# A minibinder for a STAS/SEC14 domain-containing protein

The binder covers a surface formed by a beta strand, the loop leading into it and two helices. This patch belongs to a STAS/SEC14 domain-containing protein from Flavobacteriaceae, and it mixes aromatic and aliphatic side chains with polar groups. All structures and binding effects here are predictions from modelled interfaces, not measurements.

Target sequence: MVQKINTDFCELHLYTKYAILKVFENVFYDVEKATIVQRKFQDFFENKPFVLISDRNIKHEVDFKLYKSNTLQNIEGLAIVSANPEERERAVLEQPHFSKSFAFFEKLGDAQNWAEAFFR

Starting binder sequence: SALAEARYRVEMEELAREVARFIEGASPEKAERIRRVLARHSYKPPSQKSPAVVNDKAILKEIREVLASN

This is the structural model for those sequences.
């Protein structure tokens, strides 16, 4: 891990070519929050491509409108992580709205392995 | 939803057929590169039970880029 950033609604773990987003319990992660996070990604990754891992093991909500916003710039791969079958069902619904590489994993380590291999 | 899951399953069956055709028709070097694309996406054939959810359009796009490369 190169850097860790805390906001009042999430924790970001930044690596060379990928990031882990950990939204706090019961937060509604909407376009406004995603815009703040996208600015943090812009500062760290600049215009380089990267992978985003959305760790959803701590229960929160994600606004569907994120996929129609400009808050996913330079994200070439998106992974959703949760051990909860309901989050897998939501990932099936979300998958068609992300036009680039999308994956769901039950374990964070599997998502990290996927992200590390992504640009090789 | 049951409708979304059914749609996803149909898409994965179609993906499996396309993947098999692309690998069969590719040079050994390109077939190996295609298998690496599948591995990066955590692709599993429909015959295997898996919790993974993947984007078939993104996988096919990357495969076509391999086939079009030198």
């Amino acid at each position: 891990m190169v850097q860790k950033i805390n906001t009042d609604f999430c924790e970001l773990h930044l690596y060379t070519k990928y990031a882990i987003l950990k939204v706090f319990e019961n937060v509604f992660y909407d376009v406004e929050k995603a815009t703040i996070v996208q600015r943090k990604f812009q500062d760290f990754f600049e215009n380089k491509p990267f992978v985003l891992i959305s760790d959803r093991n701590i229960k929160h909500e994600v606004d569907f409108k994120l996929y129609k916003s400009n808050t996913l710039q330079n994200i070439e791969g998106l992974a959703i992580v949760s051990a909860n079958p309901e989050e897998r069902e939501r990932a099936v619904l979300e998958q068609p709205h992300f036009s680039k590489s999308f994956a769901f994993f039950e374990k964070l380590g599997d998502a990290q392995n996927w992200a590390e291999a992504f640009f090789r | 939803s049951a409708l979304a899951e059914a749609r996803y399953r149909v898409e994965m069956e179609e993906l499996a057929r396309e993947v098999a055709r692309f690998i069969e028709g590719a040079s050994p070097e390109k077939a190996e590169r295609i298998r690496r694309v599948l591995a990066r996406h955590s692709y599993k054939p429909p015959s295997q039970k898996s919790p993974a959810v993947v984007n078939d359009k993104a996988i096919l796009k990357e495969i076509r880029e391999v086939l079009a490369s030198n």

On the target, one helix carries Arg88, Val92 and Gln95, the loop includes Phe98 to Lys100, the strand runs from Ser101 to Phe105, and the other helix presents Trp114 and Phe118. The binder has three helices and 70 residues, so any higher residue number belongs to the target. Each mutant is made from, and compared with, the best design so far, called the template.

Mutant 1. A52G ranks far worse. The binder's Ala52, in the loop between helices 2 and 3, only grazes target Arg88 and Phe104, yet with glycine no reliable complex is predicted. Such light contacts do not explain the loss; glycine may make the loop too flexible.

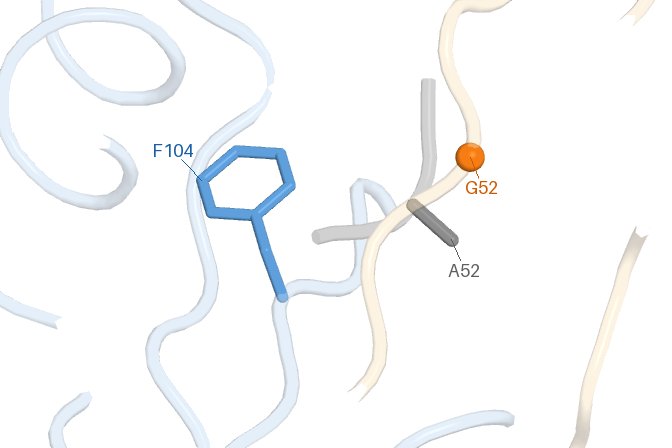
A52G beside target Phe104, with the old side chain in gray, the new one in orange and the target's residues in blue. Dashes in these pictures mark polar contacts in a single prediction; the discussion ignores those that don't recur across predictions.

Mutant 2. With H41F, computed binding goes down sharply. His41, on binder helix 2, rests against target Ser101 and hydrogen-bonds to it. Phenylalanine keeps a ring but lacks the nitrogens for that bond, which may be why the binder's placement becomes uncertain.

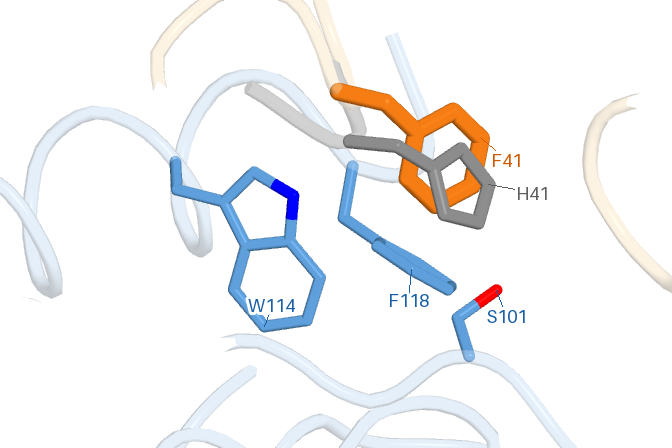
H41F with target Ser101, Trp114 and Phe118.

Mutant 3. R40M is expected to be a much weaker binder. Arg40, also on helix 2, lies against target Phe118 and bonds through its backbone to Trp114. Methionine is long but uncharged and yields no dependable docking, suggesting that length alone is insufficient.

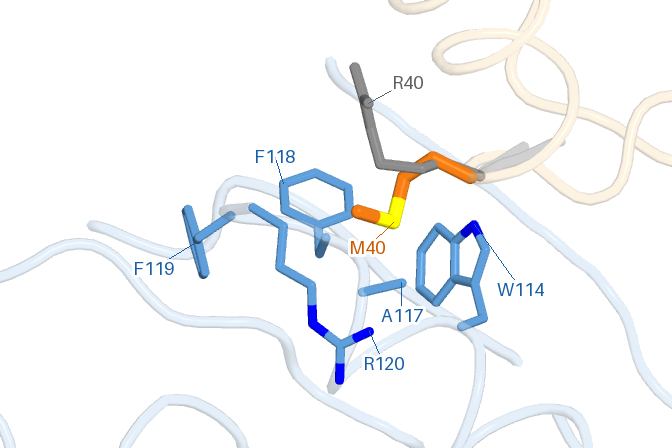
R40M overlaid on the template's pose, near target Trp114, Phe118 and Arg120.

Mutant 4. Predicted binding is greatly reduced by H41S. The histidine's contact with target Ser101 gives way to a complex that cannot be modelled with confidence. Serine can form hydrogen bonds, but it is probably too short to replace the ring.

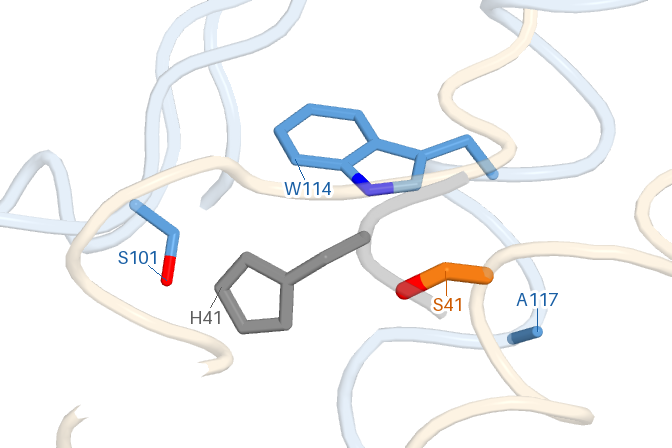
H41S overlaid on the template's pose, near target Ser101, Trp114 and Ala117.

Mutant 5. V53L ranks worse. The binder's loop residue Val53 nestles among target Arg88, Val92, Gln95, Phe102 and Phe104, and pairs its backbone with that of Phe104. Leucine leaves the binding mode unresolved, perhaps because its extra carbon and different branching fit this pocket poorly.

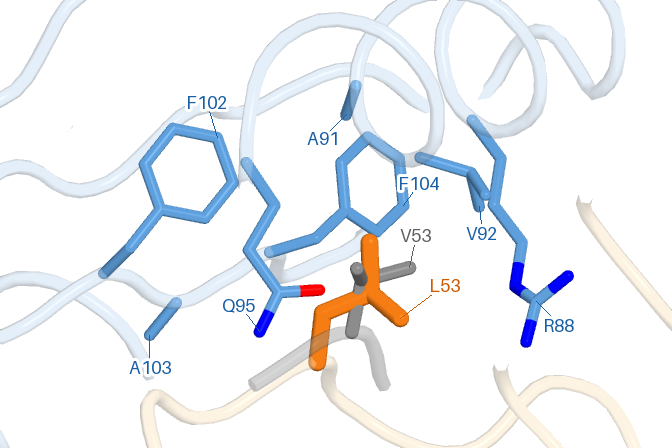
V53L among target Arg88, Val92, Gln95, Phe102 and Phe104.

Mutant 6. Computed binding goes up with E62D, which becomes the template. Glu62, on binder helix 3, only brushes target Ser101, and the shorter aspartate has no lasting target contact. Elsewhere, Val53 adds packing against target Ala91, so the benefit may come indirectly from how the binder sits.

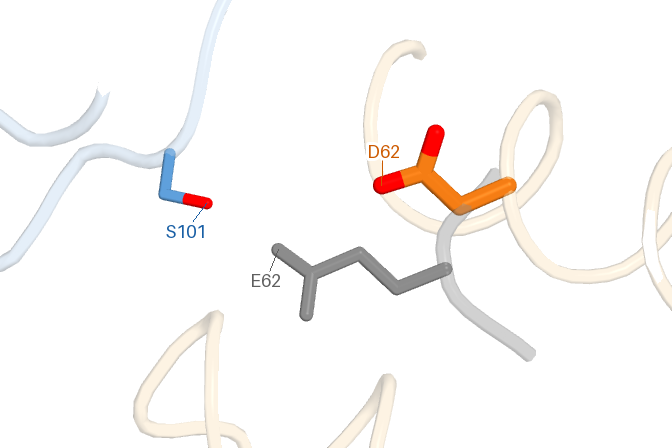
E62D with target Ser101.

Mutant 7. S50K ranks better and is carried forward. The loop serine scarcely reaches target Arg88, whereas lysine lies against it. This brings two positive charges close together, but packing by the long lysine side chain plausibly outweighs the repulsion.

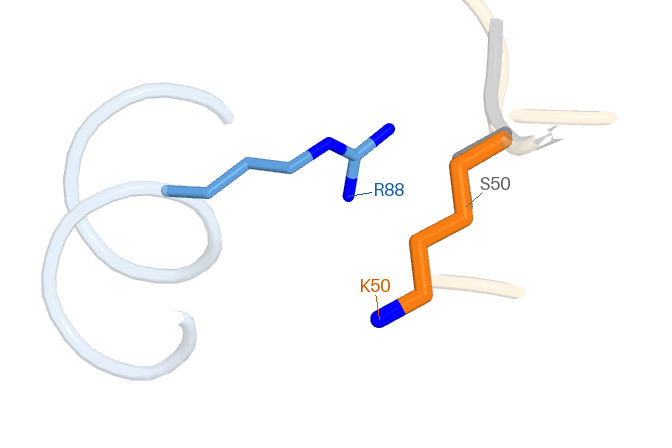
S50K beside target Arg88.

Mutant 8. N55D greatly reduces predicted binding. Asn55, in the binder loop, hydrogen-bonds to the target backbone at Phe98 and Lys100, while the aspartate mutant finds no convincing placement. Aspartate has a similar shape but cannot donate hydrogen bonds, and its charge is probably unwelcome near backbone carbonyls.

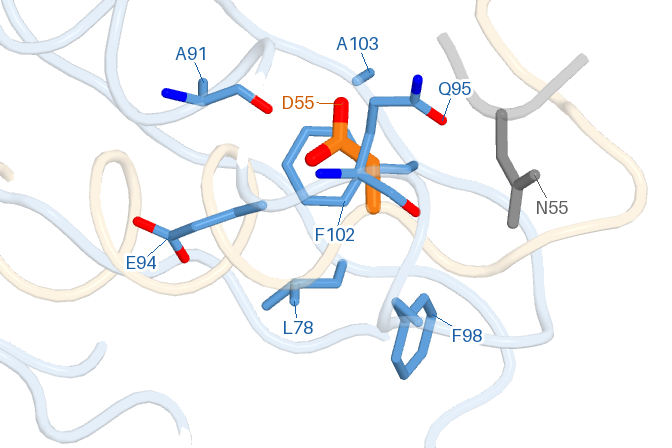
N55D overlaid on the template's pose, near target Glu94, Gln95, Phe98 and Phe102.

Mutant 9. D56K is expected to be a stronger binder and becomes the template. Both residues, at the start of helix 3, make only glancing contact with target Gln95. Neighbouring Asn55 gains a hydrogen bond to the Gln95 backbone, so the charge reversal may help indirectly.

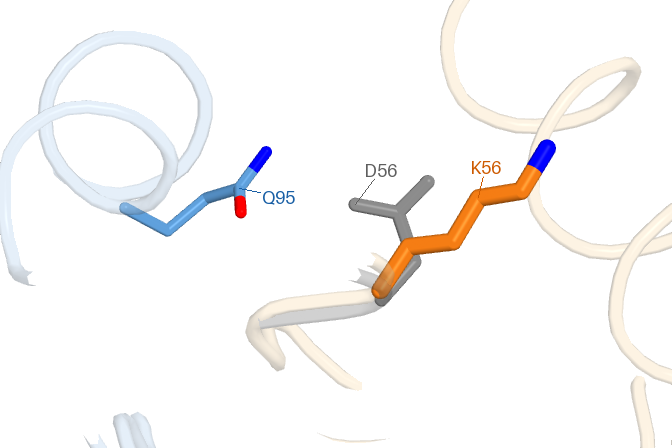
D56K beside target Gln95.

Mutant 10. Predicted binding is essentially unchanged by K50Q, and the template keeps lysine. Glutamine still packs against target Arg88 and replaces the like-charge pairing with a hydrogen bond. The tie suggests that reaching Arg88 matters more than charge here.

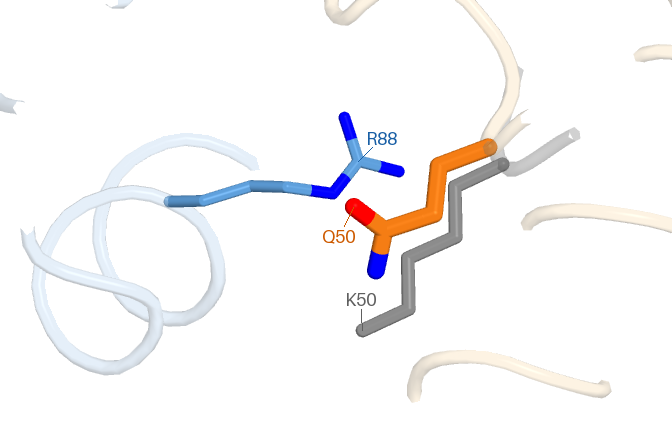
K50Q beside target Arg88.

Mutant 11. With R40L, computed binding goes down. Leucine retains the packing against target Phe118 and the backbone hydrogen bonds to Ser101 and Trp114. Binder Asn55 gains contact with Gln95 but loses its bond to Lys100, and Val53 loses its backbone pairing with Phe104. The cost may therefore come from a shift across the interface.

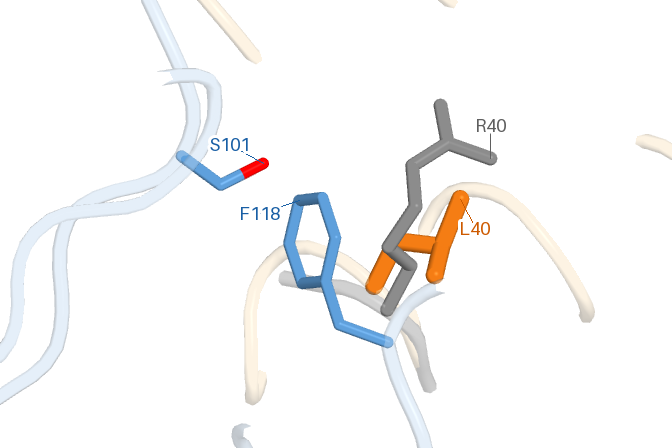
R40L with target Ser101 and Phe118.

Mutant 12. S42T ranks far worse. In the template, Ser42 sits just after helix 2 against target Trp114, but threonine holds no steady contact. Backbone hydrogen bonds from binder Arg40 to Ser101 and from Val53 to Phe104 also disappear. The added methyl group probably crowds a tight spot.

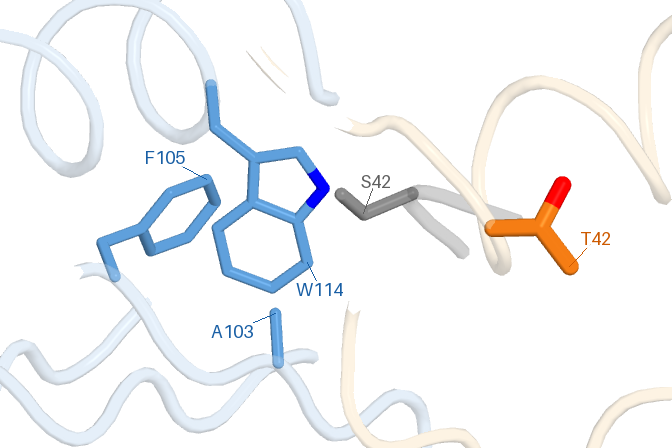
S42T with target Ala103, Phe105 and Trp114.

Mutant 13. H41M sends computed binding steeply down. Methionine cannot reproduce the histidine's hydrogen bond to target Ser101, and no well-defined complex emerges. Together with the phenylalanine and serine mutants, this suggests that the position needs both reach and polarity.

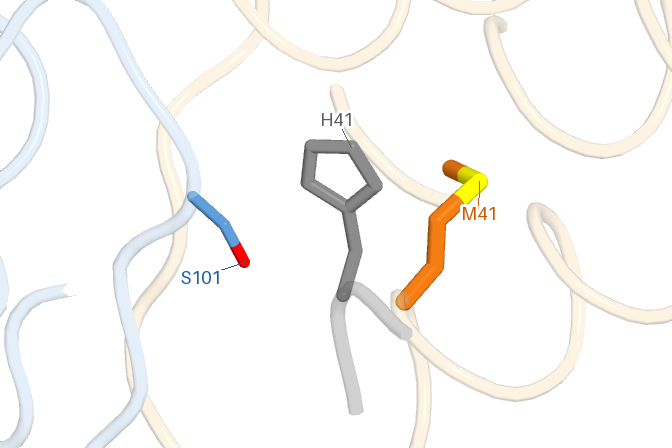
H41M overlaid on the template's pose, beside target Ser101.

Mutant 14. Predicted binding is improved by S42A, which joins the template. Alanine keeps the contact with target Trp114, although binder Asn55 and Ala58 lose their respective bond and packing with Lys100. Given the threonine result, a small nonpolar side chain seems best suited to this place against the indole ring.

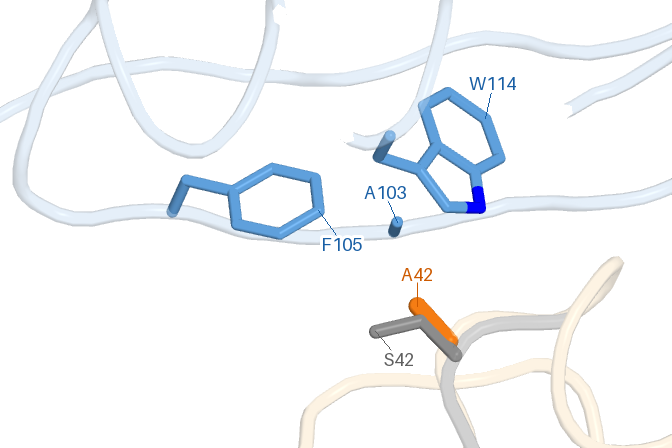
S42A with target Ala103, Phe105 and Trp114.

Mutant 15. A58Y is expected to be a far weaker binder. Ala58, on helix 3, now only skims target Ser99 and Lys100. Tyrosine packs against Ser99, and binder Arg40 gains a bond to the Phe118 backbone, but His41 loses its bond to Ser101. The bulky ring may push the binder away from a more valuable contact.

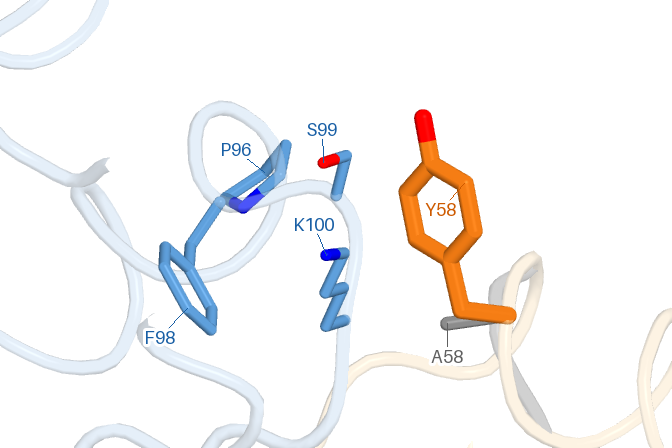
A58Y with target Pro96, Phe98, Ser99 and Lys100.

Mutant 16. Computed binding drops heavily with V53G. Valine fills the space between the target helix bearing Ala91 and Val92 and the strand bearing Phe102 and Phe104. Glycine gives no trustworthy bound arrangement, presumably because it empties this pocket and loosens the loop.

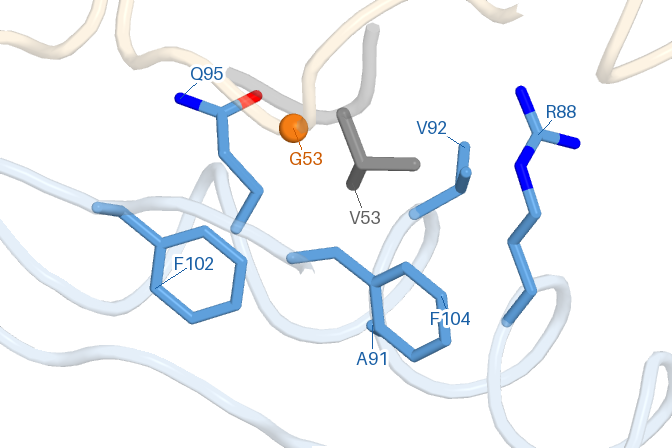
V53G among target Arg88, Ala91, Val92, Gln95, Phe102 and Phe104.

Mutant 17. P51W ranks worse. The loop's backbone hydrogen bond to target Arg88 survives, and binder Lys50 even gains a salt bridge with target Glu106. The contacts do not explain the decline, though proline's rigidity may help shape the loop.

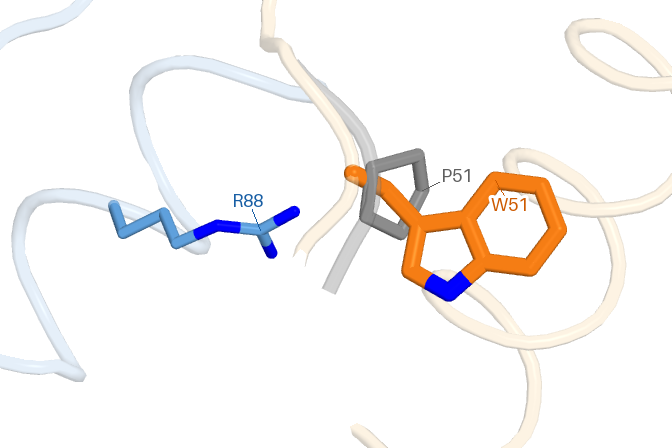
P51W beside target Arg88.

Mutant 18. Predicted binding is much reduced by R40I. Isoleucine keeps the backbone bond to target Trp114 and the packing against Phe118. Binder Arg36 gains a bond to the Arg120 backbone, and Tyr43 and Pro45 meet Phe105, but Ala42 comes away from Trp114. All three hydrophobic replacements rank below arginine, suggesting that its charged tip or its shape helps seat helix 2.

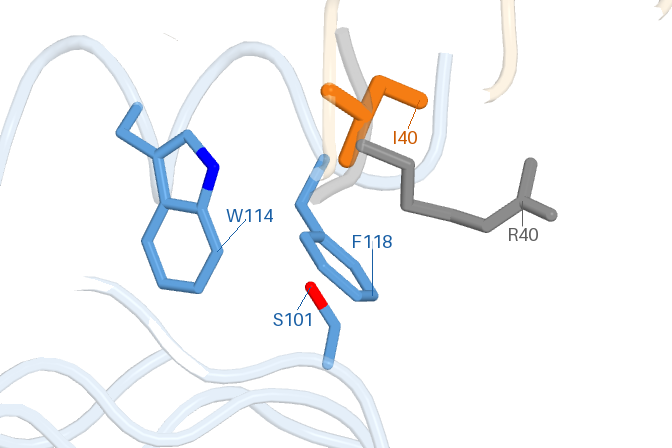
R40I with target Ser101, Trp114 and Phe118.

Mutant 19. A39L ranks about the same, so alanine stays. This helix 2 position hydrogen-bonds to target Trp114 through its backbone with either residue, which probably explains why the larger side chain makes little difference.

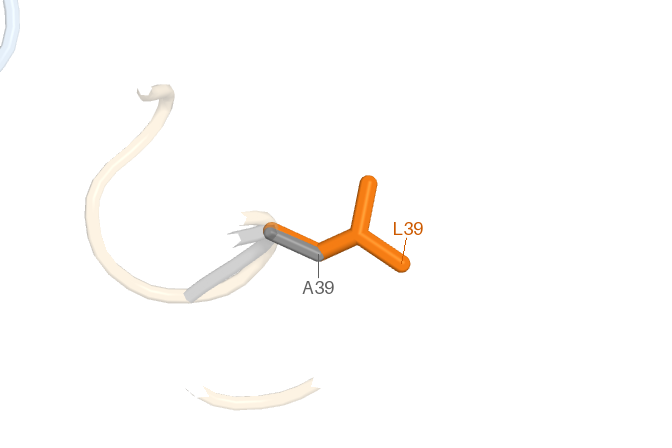
A39L, with no target residue near enough to be drawn.

The best design is mutant 14, which combines E62D, S50K, D56K and S42A. It ranks far better than the starting binder, and its interface is predicted with confidence.

Final binder sequence: SALAEARYRVEMEELAREVARFIEGASPEKAERIRRVLARHAYKPPSQKKPAVVNKKAILKDIREVLASN

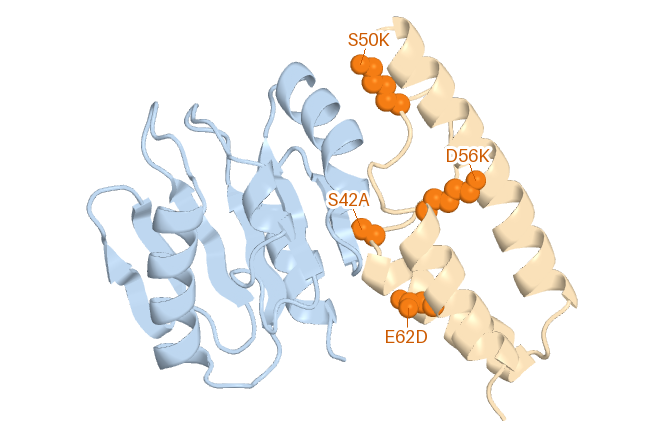
The final complex, with the target in pale blue, the binder in pale orange and the side chains that differ from the start as orange spheres.

The predictions favor a binder that holds this target in two places. In the binder loop, Val53 supplies a compact hydrophobic side chain for the pocket between target helix and strand, and Asn55 offers a neutral amide to the backbone of target Gln95 and Phe98. Around the end of helix 2, Arg40 lies against target Phe118, His41 presents a polar ring to Ser101, and little Ala42 fits against Trp114. On helix 1, Glu5 pairs with target Arg88 and Tyr8 covers Val92, though no mutant tests either.

At the edges, the predictions favor a long polar side chain at binder position 50, aspartate at 62 and lysine at 56, the last two apparently acting indirectly. They disfavor glycine at 52 or 53, leucine at 53, aspartate at 55, hydrophobic substitutes for Arg40, every tested replacement of His41, and added bulk at 42, 51 or 58. Above all, they favor preserving the central contacts over adding new ones at their expense.